# Mutating a minibinder against the ribonuclease P protein

The target is the protein component of ribonuclease P, the enzyme that trims precursor tRNAs, from the Bacteroidota/Chlorobiota group.

Target sequence: MQEKTRYRLTKQMILRGRTNFQRLFDEGHGFRSRNLVLRYRVADANAPSKAIVAFLVPKKHGRAVDRNRVRRLMREAWRLEYPNIAARLPDKGLLHIGMIWSGKPENIETPALQEVQSDLHNGIDRLLSRASSSEPD

Starting binder, 70 residues: MSEEGVELFLAYLEDQMDFIAEEIKESGSPTDEEIEEYEFYRSMYEELAEAYSSGSLDEFASLFELYEEE

Predicted complex (target, then binder):
């Protein structure tokens, strides 16, 4: 049980700005990790090492109560995973990340935190590998 | 803007509003800045969602280009 985790999601850790969103969508790269699509962009390769995130649940995935539940699961998964993410970030670079819920509509009521965290953990491994090279061979 | 892009931007605005609402709930009292910021996102969401639901993609694109933040 990880009750002692000190990580808190602060305003500075949230992706903000229309321009930042637009560039993440237009210039970013995306891939699926089971119920999540992770989209990312190296926003400033020379900035101090940092990752900032948005939690996106499109309306097509259910009613507002279900979308809120899933968004909260994604936030909690990020909070729990962040120490591991931070330890594995490159030495330099500002990373913009979008966590996009892409599970099947019939499954929006059933995901558990552990499932979302697992999808995130596996996706982040792949994301960080891709982001630390300018272009895959 | 594609339908996917529209849906993701509306989801982005919901994420912003939800984050601010949770900060207010945790602090127990909203600041003037938090109220103004929440209202900015709420207003943008309402206008863009209405334009999208009415099928007016040109109106959506125009509103999208007007809504800027840093």
């Amino acid at each position: 049980m990880q009750e002692k985790t000190r990580y808190r999601l602060t305003k500075q850790m949230i992706l903000r700005g229309r321009t930042n969103f637009q560039r993440l969508f237009d210039e970013g790269h995306g891939f699926r990790s089971r119920n999540l699509v992770l989209r990312y962009r190296v926003a400033d390769a020379n900035a101090p090492s940092k990752a900032i995130v948005a939690f996106l649940v499109p309306k097509k995935h259910g009613r507002a109560v279900d979308r809120n539940r899933v968004r909260r699961l994604m936030r909690e998964a990020w909070r729990l995973e962040y120490p591991n993410i931070a330890a594995r970030l490159p030495d330099k670079g500002l990373l913009h990340i979008g966590m996009i819920w892409s599970g099947k509509p019939e499954n929006i009521e059933t995901p558990a935190l552990q499932e979302v965290q697992s999808d995130l953990h596996n996706g982040i491994d792949r994301l960080l590998s891709r982001a630390s090279s300018s272009e895959p061979d | 803007m594609s339908e996917e892009g529209v849906e993701l931007f509306l989801a982005y605005l919901e994420d912003q509003m939800d984050f601010i609402a949770e900060e207010i709930k945790e602090s127990g009292s909203p600041t003037d800045e938090e109220i103004e910021e929440y209202e900015f996102y709420r207003s943008m969401y309402e206008e863009l969602a209405e334009a999208y639901s009415s099928g007016s993609l040109d109106e959506f694109a125009s509103l999208f280009e007007l809504y800027e933040e840093e």

The target's site combines a nonpolar patch (Phe21, Phe25, Leu56, Ile100) with many basic residues, including Lys11, Arg16, Arg18, Arg71 and Arg75. The three-helix binder meets it mainly through helix 1.

All structures and changes in binding described here are computed predictions, with no measurement behind them. Each round mutates the working design, the best so far, and is compared with it. Residues belong to the binder unless identified as the target's.

## Round 1: Phe64 to Asn, Glu65 to Asp

In helix 3, Phe64 rests against target Arg18 and Gln22, and Glu65 forms a salt bridge with that arginine. What happens when both shrink?

Result: The modelled interaction gets weaker, and the starting design stays. The variant cannot be placed reliably, but lost aromatic packing or a shorter acidic reach could be responsible.

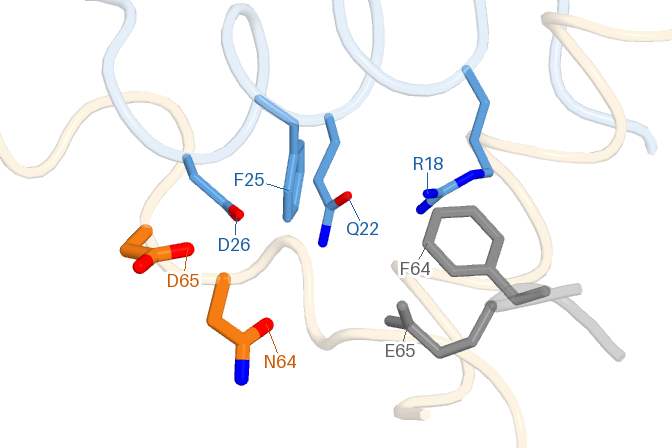
Phe64 to Asn and Glu65 to Asp are overlaid on the earlier pose, with old side chains gray, new ones orange, and target residues including Arg18 and Gln22 blue. Here and below, any dashes link polar atoms that lie close in one sampled model; the discussion ignores those that don't recur across predictions.

## Round 2: Glu7 to Asn, Phe9 to Asn, Glu37 to Phe, Tyr67 to Phe

In helix 1, Glu7 grazes target Pro58 through Lys60, and Phe9 lies against target Arg18 and Phe21. Glu37 in helix 2 pairs with target Lys11 and Arg16, while the backbone of loop residue Tyr67 hydrogen-bonds to target Arg18. How do the replacements fare?

Result: They are computed to be strongly unfavorable and are dropped. No dependable pose emerges; losing both a packed ring and salt bridges is a plausible cause.

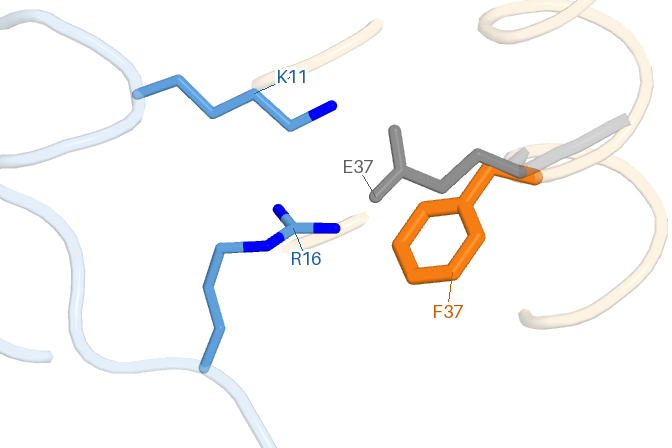
Glu37 to Phe is overlaid on the earlier pose beside target Lys11 and Arg16.

## Round 3: Tyr12 to Phe

Tyr12, in helix 1, contacts target Phe21 and hydrogen-bonds to the backbone of target Gly17. What does removing its hydroxyl do?

Result: This is expected to enhance affinity, and Phe12 joins the working design. The ring nestles among target Leu15, Arg16, Gly17, Phe21, Ala54 and Leu56. With no hydroxyl to satisfy, it probably settles more fully into this largely nonpolar pocket.

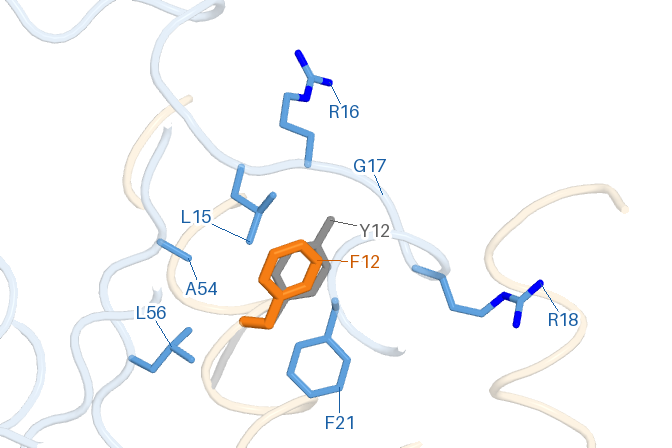
Tyr12 to Phe is shown with target Leu15, Gly17, Phe21, Ala54 and Leu56.

## Round 4: Phe9 to Asn

Phe9 leans on target Arg18 and Phe21. How does a small amide compare?

Result: The modelled interaction gets much weaker, so Phe9 stays. Asn9 retains only the contact with target Phe21, while Leu8 loses target Leu56 and Phe12 loses target Ala54. The ring therefore seems to help seat its neighbors too.

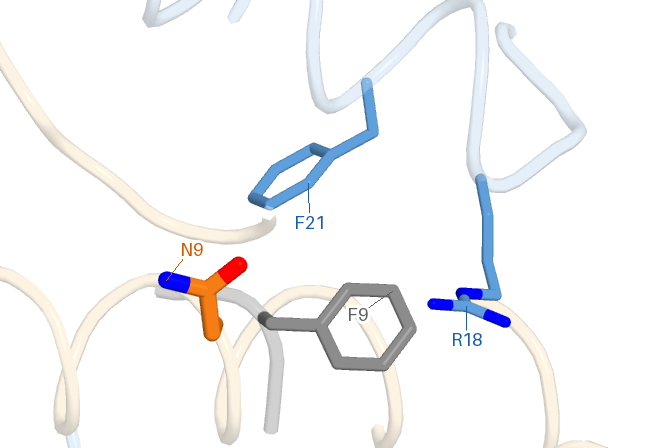
Phe9 to Asn appears beside target Arg18 and Phe21.

## Round 5: Gln16 to Asn, Glu68 to Pro

Gln16, in helix 1, hydrogen-bonds to the backbone of target Leu15 and touches target Arg16. Glu68, in the tail loop, lies against target Arg18. What follows from a shorter amide and a stiffer tail?

Result: The pair is computed to be favorable and is kept. Asn16 preserves the hydrogen bond, and Pro68 makes a backbone-to-backbone bond with target Arg18, which the Glu65 backbone now also engages. Proline may steady the tail, though neither mutation is tested alone.

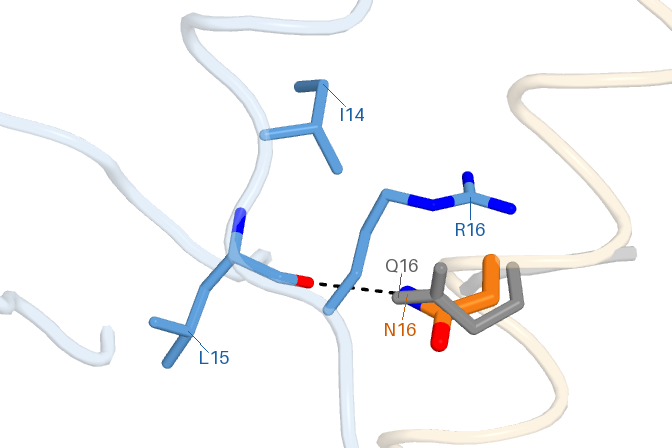
Gln16 to Asn is shown near target Ile14, Leu15 and Arg16.

## Round 6: Glu14 to Pro, Asp15 to Ala, Glu23 to Arg

Along helix 1, Glu14 pairs with target Arg67 and Arg71, and Glu23 with target Arg8. Asp15 sits against target Ala54, Phe55 and Arg71, hydrogen-bonding to the phenylalanine's backbone. What does replacing these acids do?

Result: It is expected to reduce affinity sharply, and the acids stay. The pose is uncertain, but proline can disrupt a helix, alanine cannot make that hydrogen bond, and arginine would face a like charge.

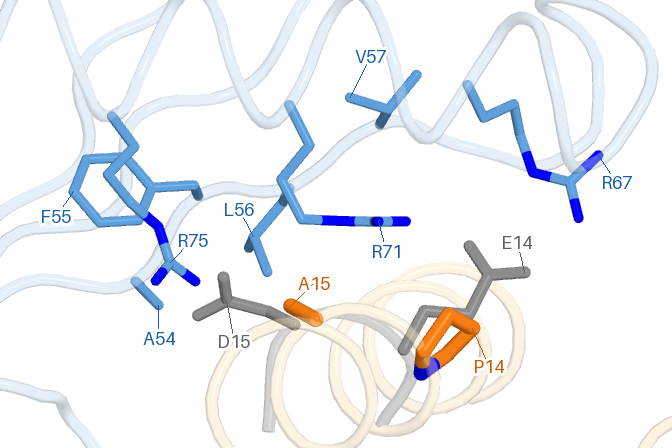
Asp15 to Ala and Glu14 to Pro are overlaid on the earlier pose near target Phe55, Arg67 and Arg71.

## Round 7: Asn16 to Tyr, Ala49 to Asp, Phe64 to Tyr

Asn16 bonds to the backbone of target Leu15, Ala49 in helix 2 has no lasting contact, and Phe64 touches target Arg18, Phe21 and Gln22. How do two tyrosines and an acid compare?

Result: The modelled interaction gets stronger, and all three carry forward. Tyr16 lies along target Lys11 and Arg16, hydrogen-bonding to the latter. Asp49 forms a salt bridge with target Lys59, and Tyr64 hydrogen-bonds to target Gln22. Each plausibly suits the site's polar, basic rim, but their contributions cannot be separated.

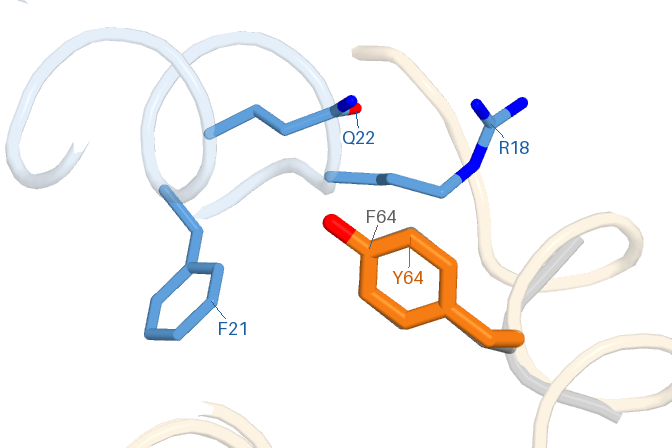
Phe64 to Tyr appears with target Arg18, Phe21 and Gln22.

## Round 8: Met1 to Leu, Ala11 to Leu, Phe12 to Leu

Terminal Met1 brushes target Phe21, Ala11 in helix 1 meets target Leu56, and Phe12 fills its pocket. What does leucine at each position do?

Result: The set is computed to be highly unfavorable and is discarded. Leu1 has no stable contact, Leu11 reaches target Leu56 through Pro58, and Leu12 keeps only target Phe21 and Leu56. An underfilled pocket or crowding at position 11 may explain it.

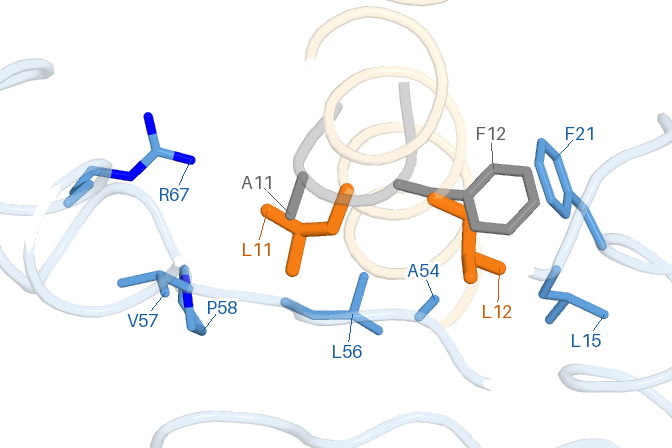
Phe12 to Leu and Ala11 to Leu are shown with target Phe21, Leu56, Val57 and Pro58.

## Round 9: Tyr16 to Gln, Phe19 to Gly, Tyr64 to Phe

Tyr16 and Tyr64 hydrogen-bond to target Arg16 and Gln22, respectively. Phe19, in helix 1, covers target Leu9, Thr10, Lys11 and Ile14. How does changing these aromatics play out?

Result: Predicted affinity falls steeply, and the working design stands. Gln16 bonds to the backbone of target Leu15, Phe64 loses the bond to target Gln22, and Gly19 merely skims target Arg75. Glycine is a likely contributor, since it removes packing and tends to destabilize helices, but its effect is not isolated.

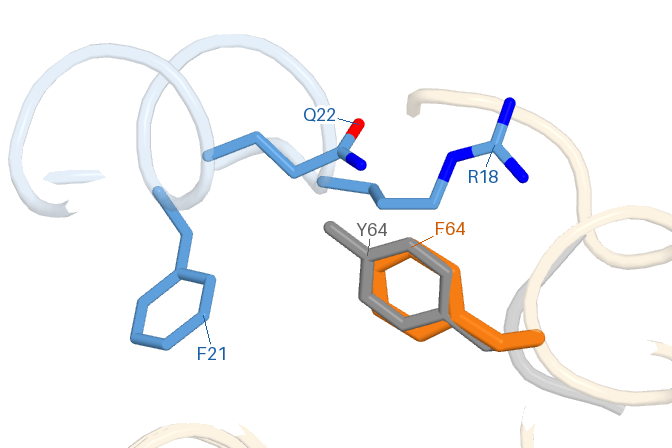
Tyr64 to Phe is drawn beside target Arg18, Phe21 and Gln22.

## Round 10: Asp15 to Asn, Leu57 to Ile

Asp15 bonds to the backbone of target Phe55 and here forms a salt bridge with target Arg75. Leu57, in helix 3, has no steady target partner. What is the effect of these conservative swaps?

Result: The modelled interaction is essentially unchanged, and neither is adopted. Asn15 loses its links to target Arg75 but keeps its packing and the bond to target Phe55, suggesting the charge is dispensable. Ile57 remains unengaged.

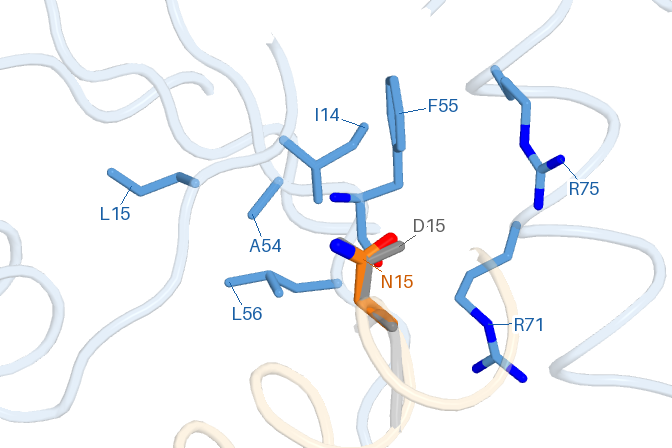
Asp15 to Asn is shown among target Ala54, Phe55, Arg71 and Arg75.

## Round 11: Gly5 to Leu, Asp15 to Asn, Glu26 to Asp, Tyr67 to Val

In helix 1, Gly5 scarcely reaches target Phe21, Asp15 has the contacts just described, and Glu26 has no steady partner. Tyr67 rests on target Gly17 and Arg18. Where does this combination lead?

Result: It is expected to enhance affinity, and all four mutations are kept. Leu5 meets target Phe25, Asn15 behaves as before, Asp26 stays unengaged, and Val67 still holds target Arg18. Wider coverage of the nonpolar patch is a reasonable explanation, though unproven.

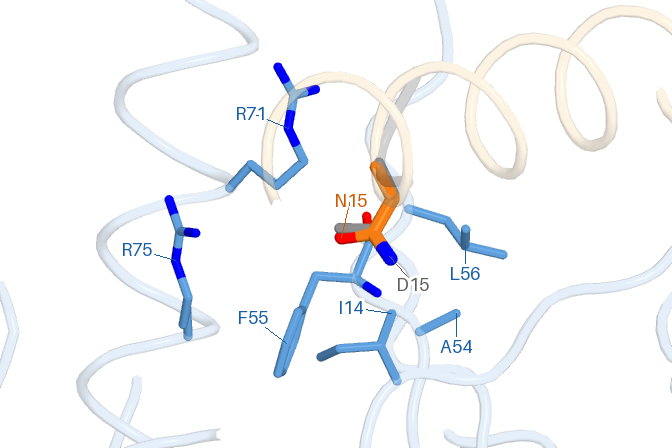
Asp15 to Asn appears with target Ala54, Phe55, Leu56 and Arg71.

## Round 12: Tyr16 to Gln, Glu22 to Asp, Pro68 to Lys

Tyr16 contacts target Lys11, Ile14 and Arg16, Glu22 in helix 1 pairs with target Arg72, and Pro68 shares a backbone bond with target Arg18. How do the substitutes compare?

Result: They are computed to be unfavorable and are left behind. Gln16 touches only target Arg16, Asp22 switches to target Arg75, and positions 67 to 69 lose their backbone bonds to target Arg18. Reduced packing and a looser tail may both matter.

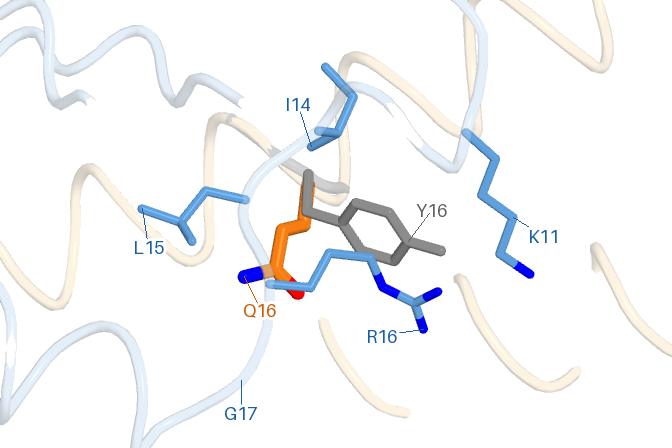
Tyr16 to Gln is shown near target Lys11, Ile14 and Arg16.

## Round 13: Glu70 to Ser

Glu70, at the chain's end, only brushes target Arg16, Gly17 and Asn20. Does its charge matter?

Result: Predicted affinity stays about level, and Glu70 remains. Ser70 also makes only glancing contacts, so this position probably contributes little.

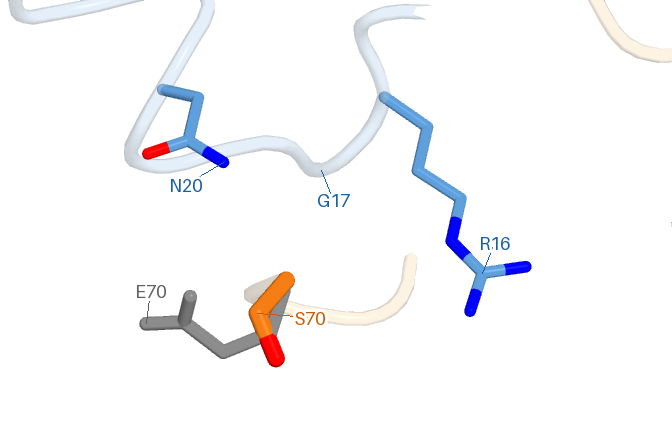
Glu70 to Ser is drawn with target Arg16, Gly17 and Asn20.

## Round 14: Tyr16 to Asp, Glu37 to Trp

Tyr16 lies against target Lys11, Ile14 and Arg16, and Glu37 pairs with both basic residues. What if position 16 supplies the acid and position 37 the ring?

Result: The modelled interaction gets weaker, so neither is kept. Asp16 forms a salt bridge with target Arg16, but Trp37 finds no lasting contact. The new bridge apparently cannot repay the lost packing and charge pairs.

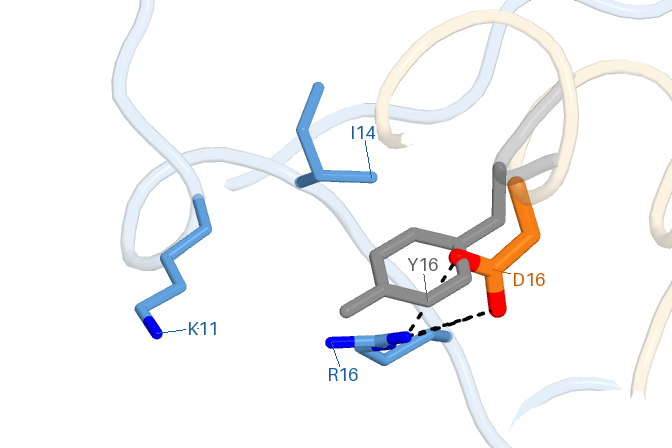
Tyr16 to Asp appears beside target Lys11, Ile14 and Arg16.

## Round 15: Phe12 to Tyr

Phe12 still occupies the pocket around target Phe21, Ala54 and Leu56. What does the hydroxyl do now that nearby residues have changed?

Result: It is expected to reduce affinity, and Phe12 stays. Tyr12 regains the bond to the backbone of target Gly17 but loses target Leu15, Ala54 and Leu56. As in round 3, packing seems worth more than this hydrogen bond.

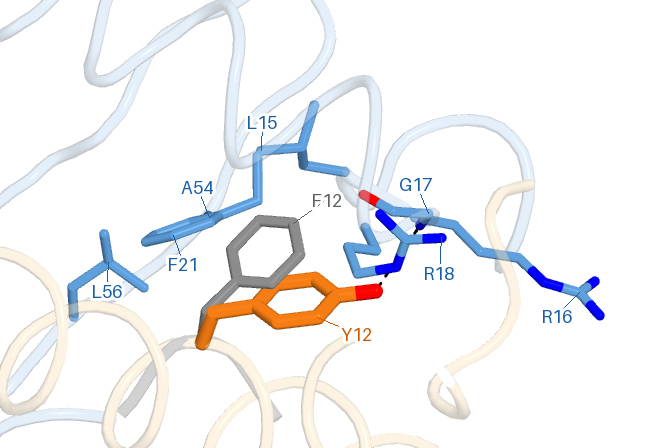
Phe12 to Tyr is shown with target Leu15, Gly17, Phe21, Ala54 and Leu56.

## Round 16: Leu10 to Phe

Leu10, in helix 1, lightly touches target Lys59. What does a ring do here?

Result: The mutation is computed to be roughly neutral and is not adopted. Phe10 rests on target Lys59, but Glu14, Tyr16 and Phe19 each lose some packing, perhaps cancelling the gain.

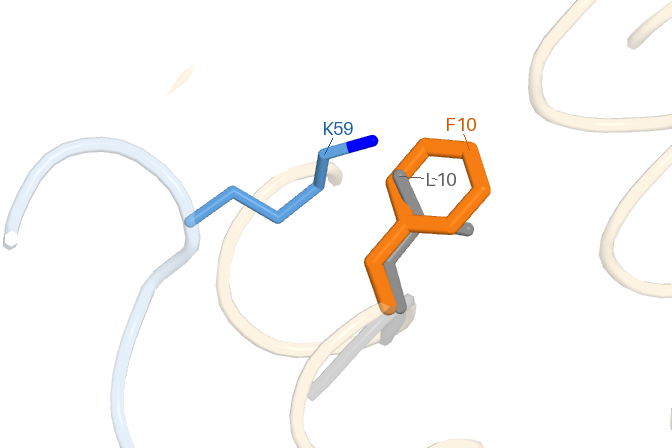
Leu10 to Phe is drawn next to target Lys59.

## Round 17: Ala11 to Thr, Pro68 to Ile

Ala11 sits against target Leu56 and Val57, and Pro68 bonds backbone to backbone with target Arg18. How do branched side chains fare?

Result: The modelled interaction gets far weaker, and both are dropped. With no trustworthy pose, crowding at position 11 and a more flexible tail remain conjectures.

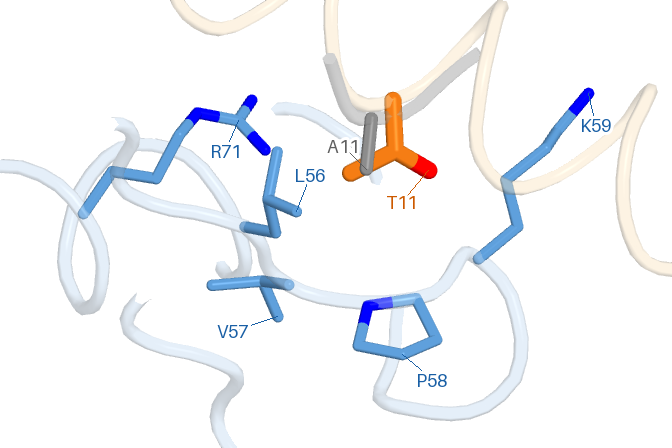
Ala11 to Thr is overlaid on the earlier pose near target Leu56, Val57 and Pro58.

## Round 18: Phe12 to Leu, Glu22 to Ser, Glu37 to Asp, Pro68 to Gly

Phe12 fills its pocket, Glu22 pairs with target Arg72, Glu37 bridges target Lys11 and Arg16, and Pro68 bonds to target Arg18. What happens when all four get smaller?

Result: This is computed to be unfavorable, leaving the working design unchanged. Leu12 fills less of the pocket, Asp37 reaches only target Lys11, and Ser22 and Gly68 hardly engage. Any of these losses could contribute.

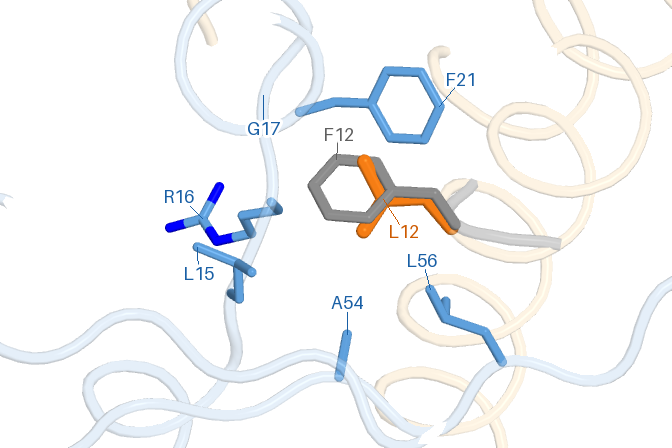
Phe12 to Leu appears among target Leu15, Arg16, Phe21, Ala54 and Leu56.

## Round 19: Glu7 to Ala, Ala11 to Ile, Glu14 to Gln

Glu7 hydrogen-bonds to the backbone of target Lys59 and Lys60, Ala11 meets target Leu56 and Val57, and Glu14 pairs with target Arg67 and Arg71. What comes of less charge and a bulkier position 11?

Result: The set is expected to reduce affinity greatly and is discarded. The variant's placement is unclear, though lost polar links and crowding are both plausible causes.

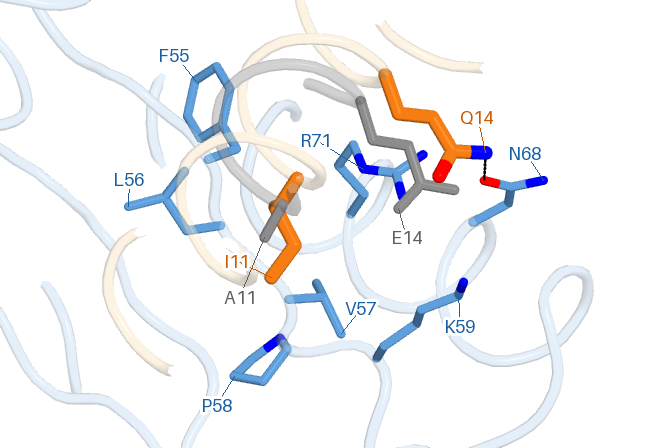
Ala11 to Ile and Glu14 to Gln are overlaid on the earlier pose near target Leu56, Val57 and Arg71.

## What this target wants from a binder

The best design is the one from round 11, predicted to bind far more strongly than the start. It carries Gly5 to Leu, Tyr12 to Phe, Asp15 to Asn, Gln16 to Tyr, Glu26 to Asp, Ala49 to Asp, Phe64 to Tyr, Tyr67 to Val and Glu68 to Pro.

Final sequence: MSEELVELFLAFLENYMDFIAEEIKDSGSPTDEEIEEYEFYRSMYEELDEAYSSGSLDEFASLYELVPEE

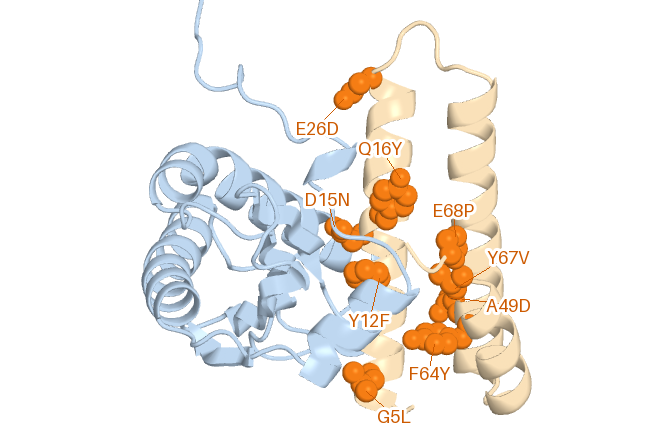
The final complex shows the target in pale blue and the binder in pale orange, with side chains that differ from the start as orange spheres.

The predictions favor a nonpolar face on helix 1 against target Phe21, Phe25 and Leu56. Phe9 and Phe12 have the clearest support, from single mutations, with Leu5 and Leu8 alongside. Position 15 accepts Asp or Asn, both of which bond to the backbone of target Phe55.

Combined mutations suggest keeping Ala11 small, Tyr16 and Phe19 aromatic, and acids at positions 14, 22, 37 and 49 facing the target's arginines and lysines. They also favor an aromatic at position 64 and a Pro68 tail whose backbone engages target Arg18.

The predictions argue against Asn at position 9 and Tyr at position 12. Less certainly, they disfavor Leu at position 12, added bulk at position 11, and putting proline or glycine into the middle of helix 1. The swaps tried at positions 10 and 70 make little computed difference.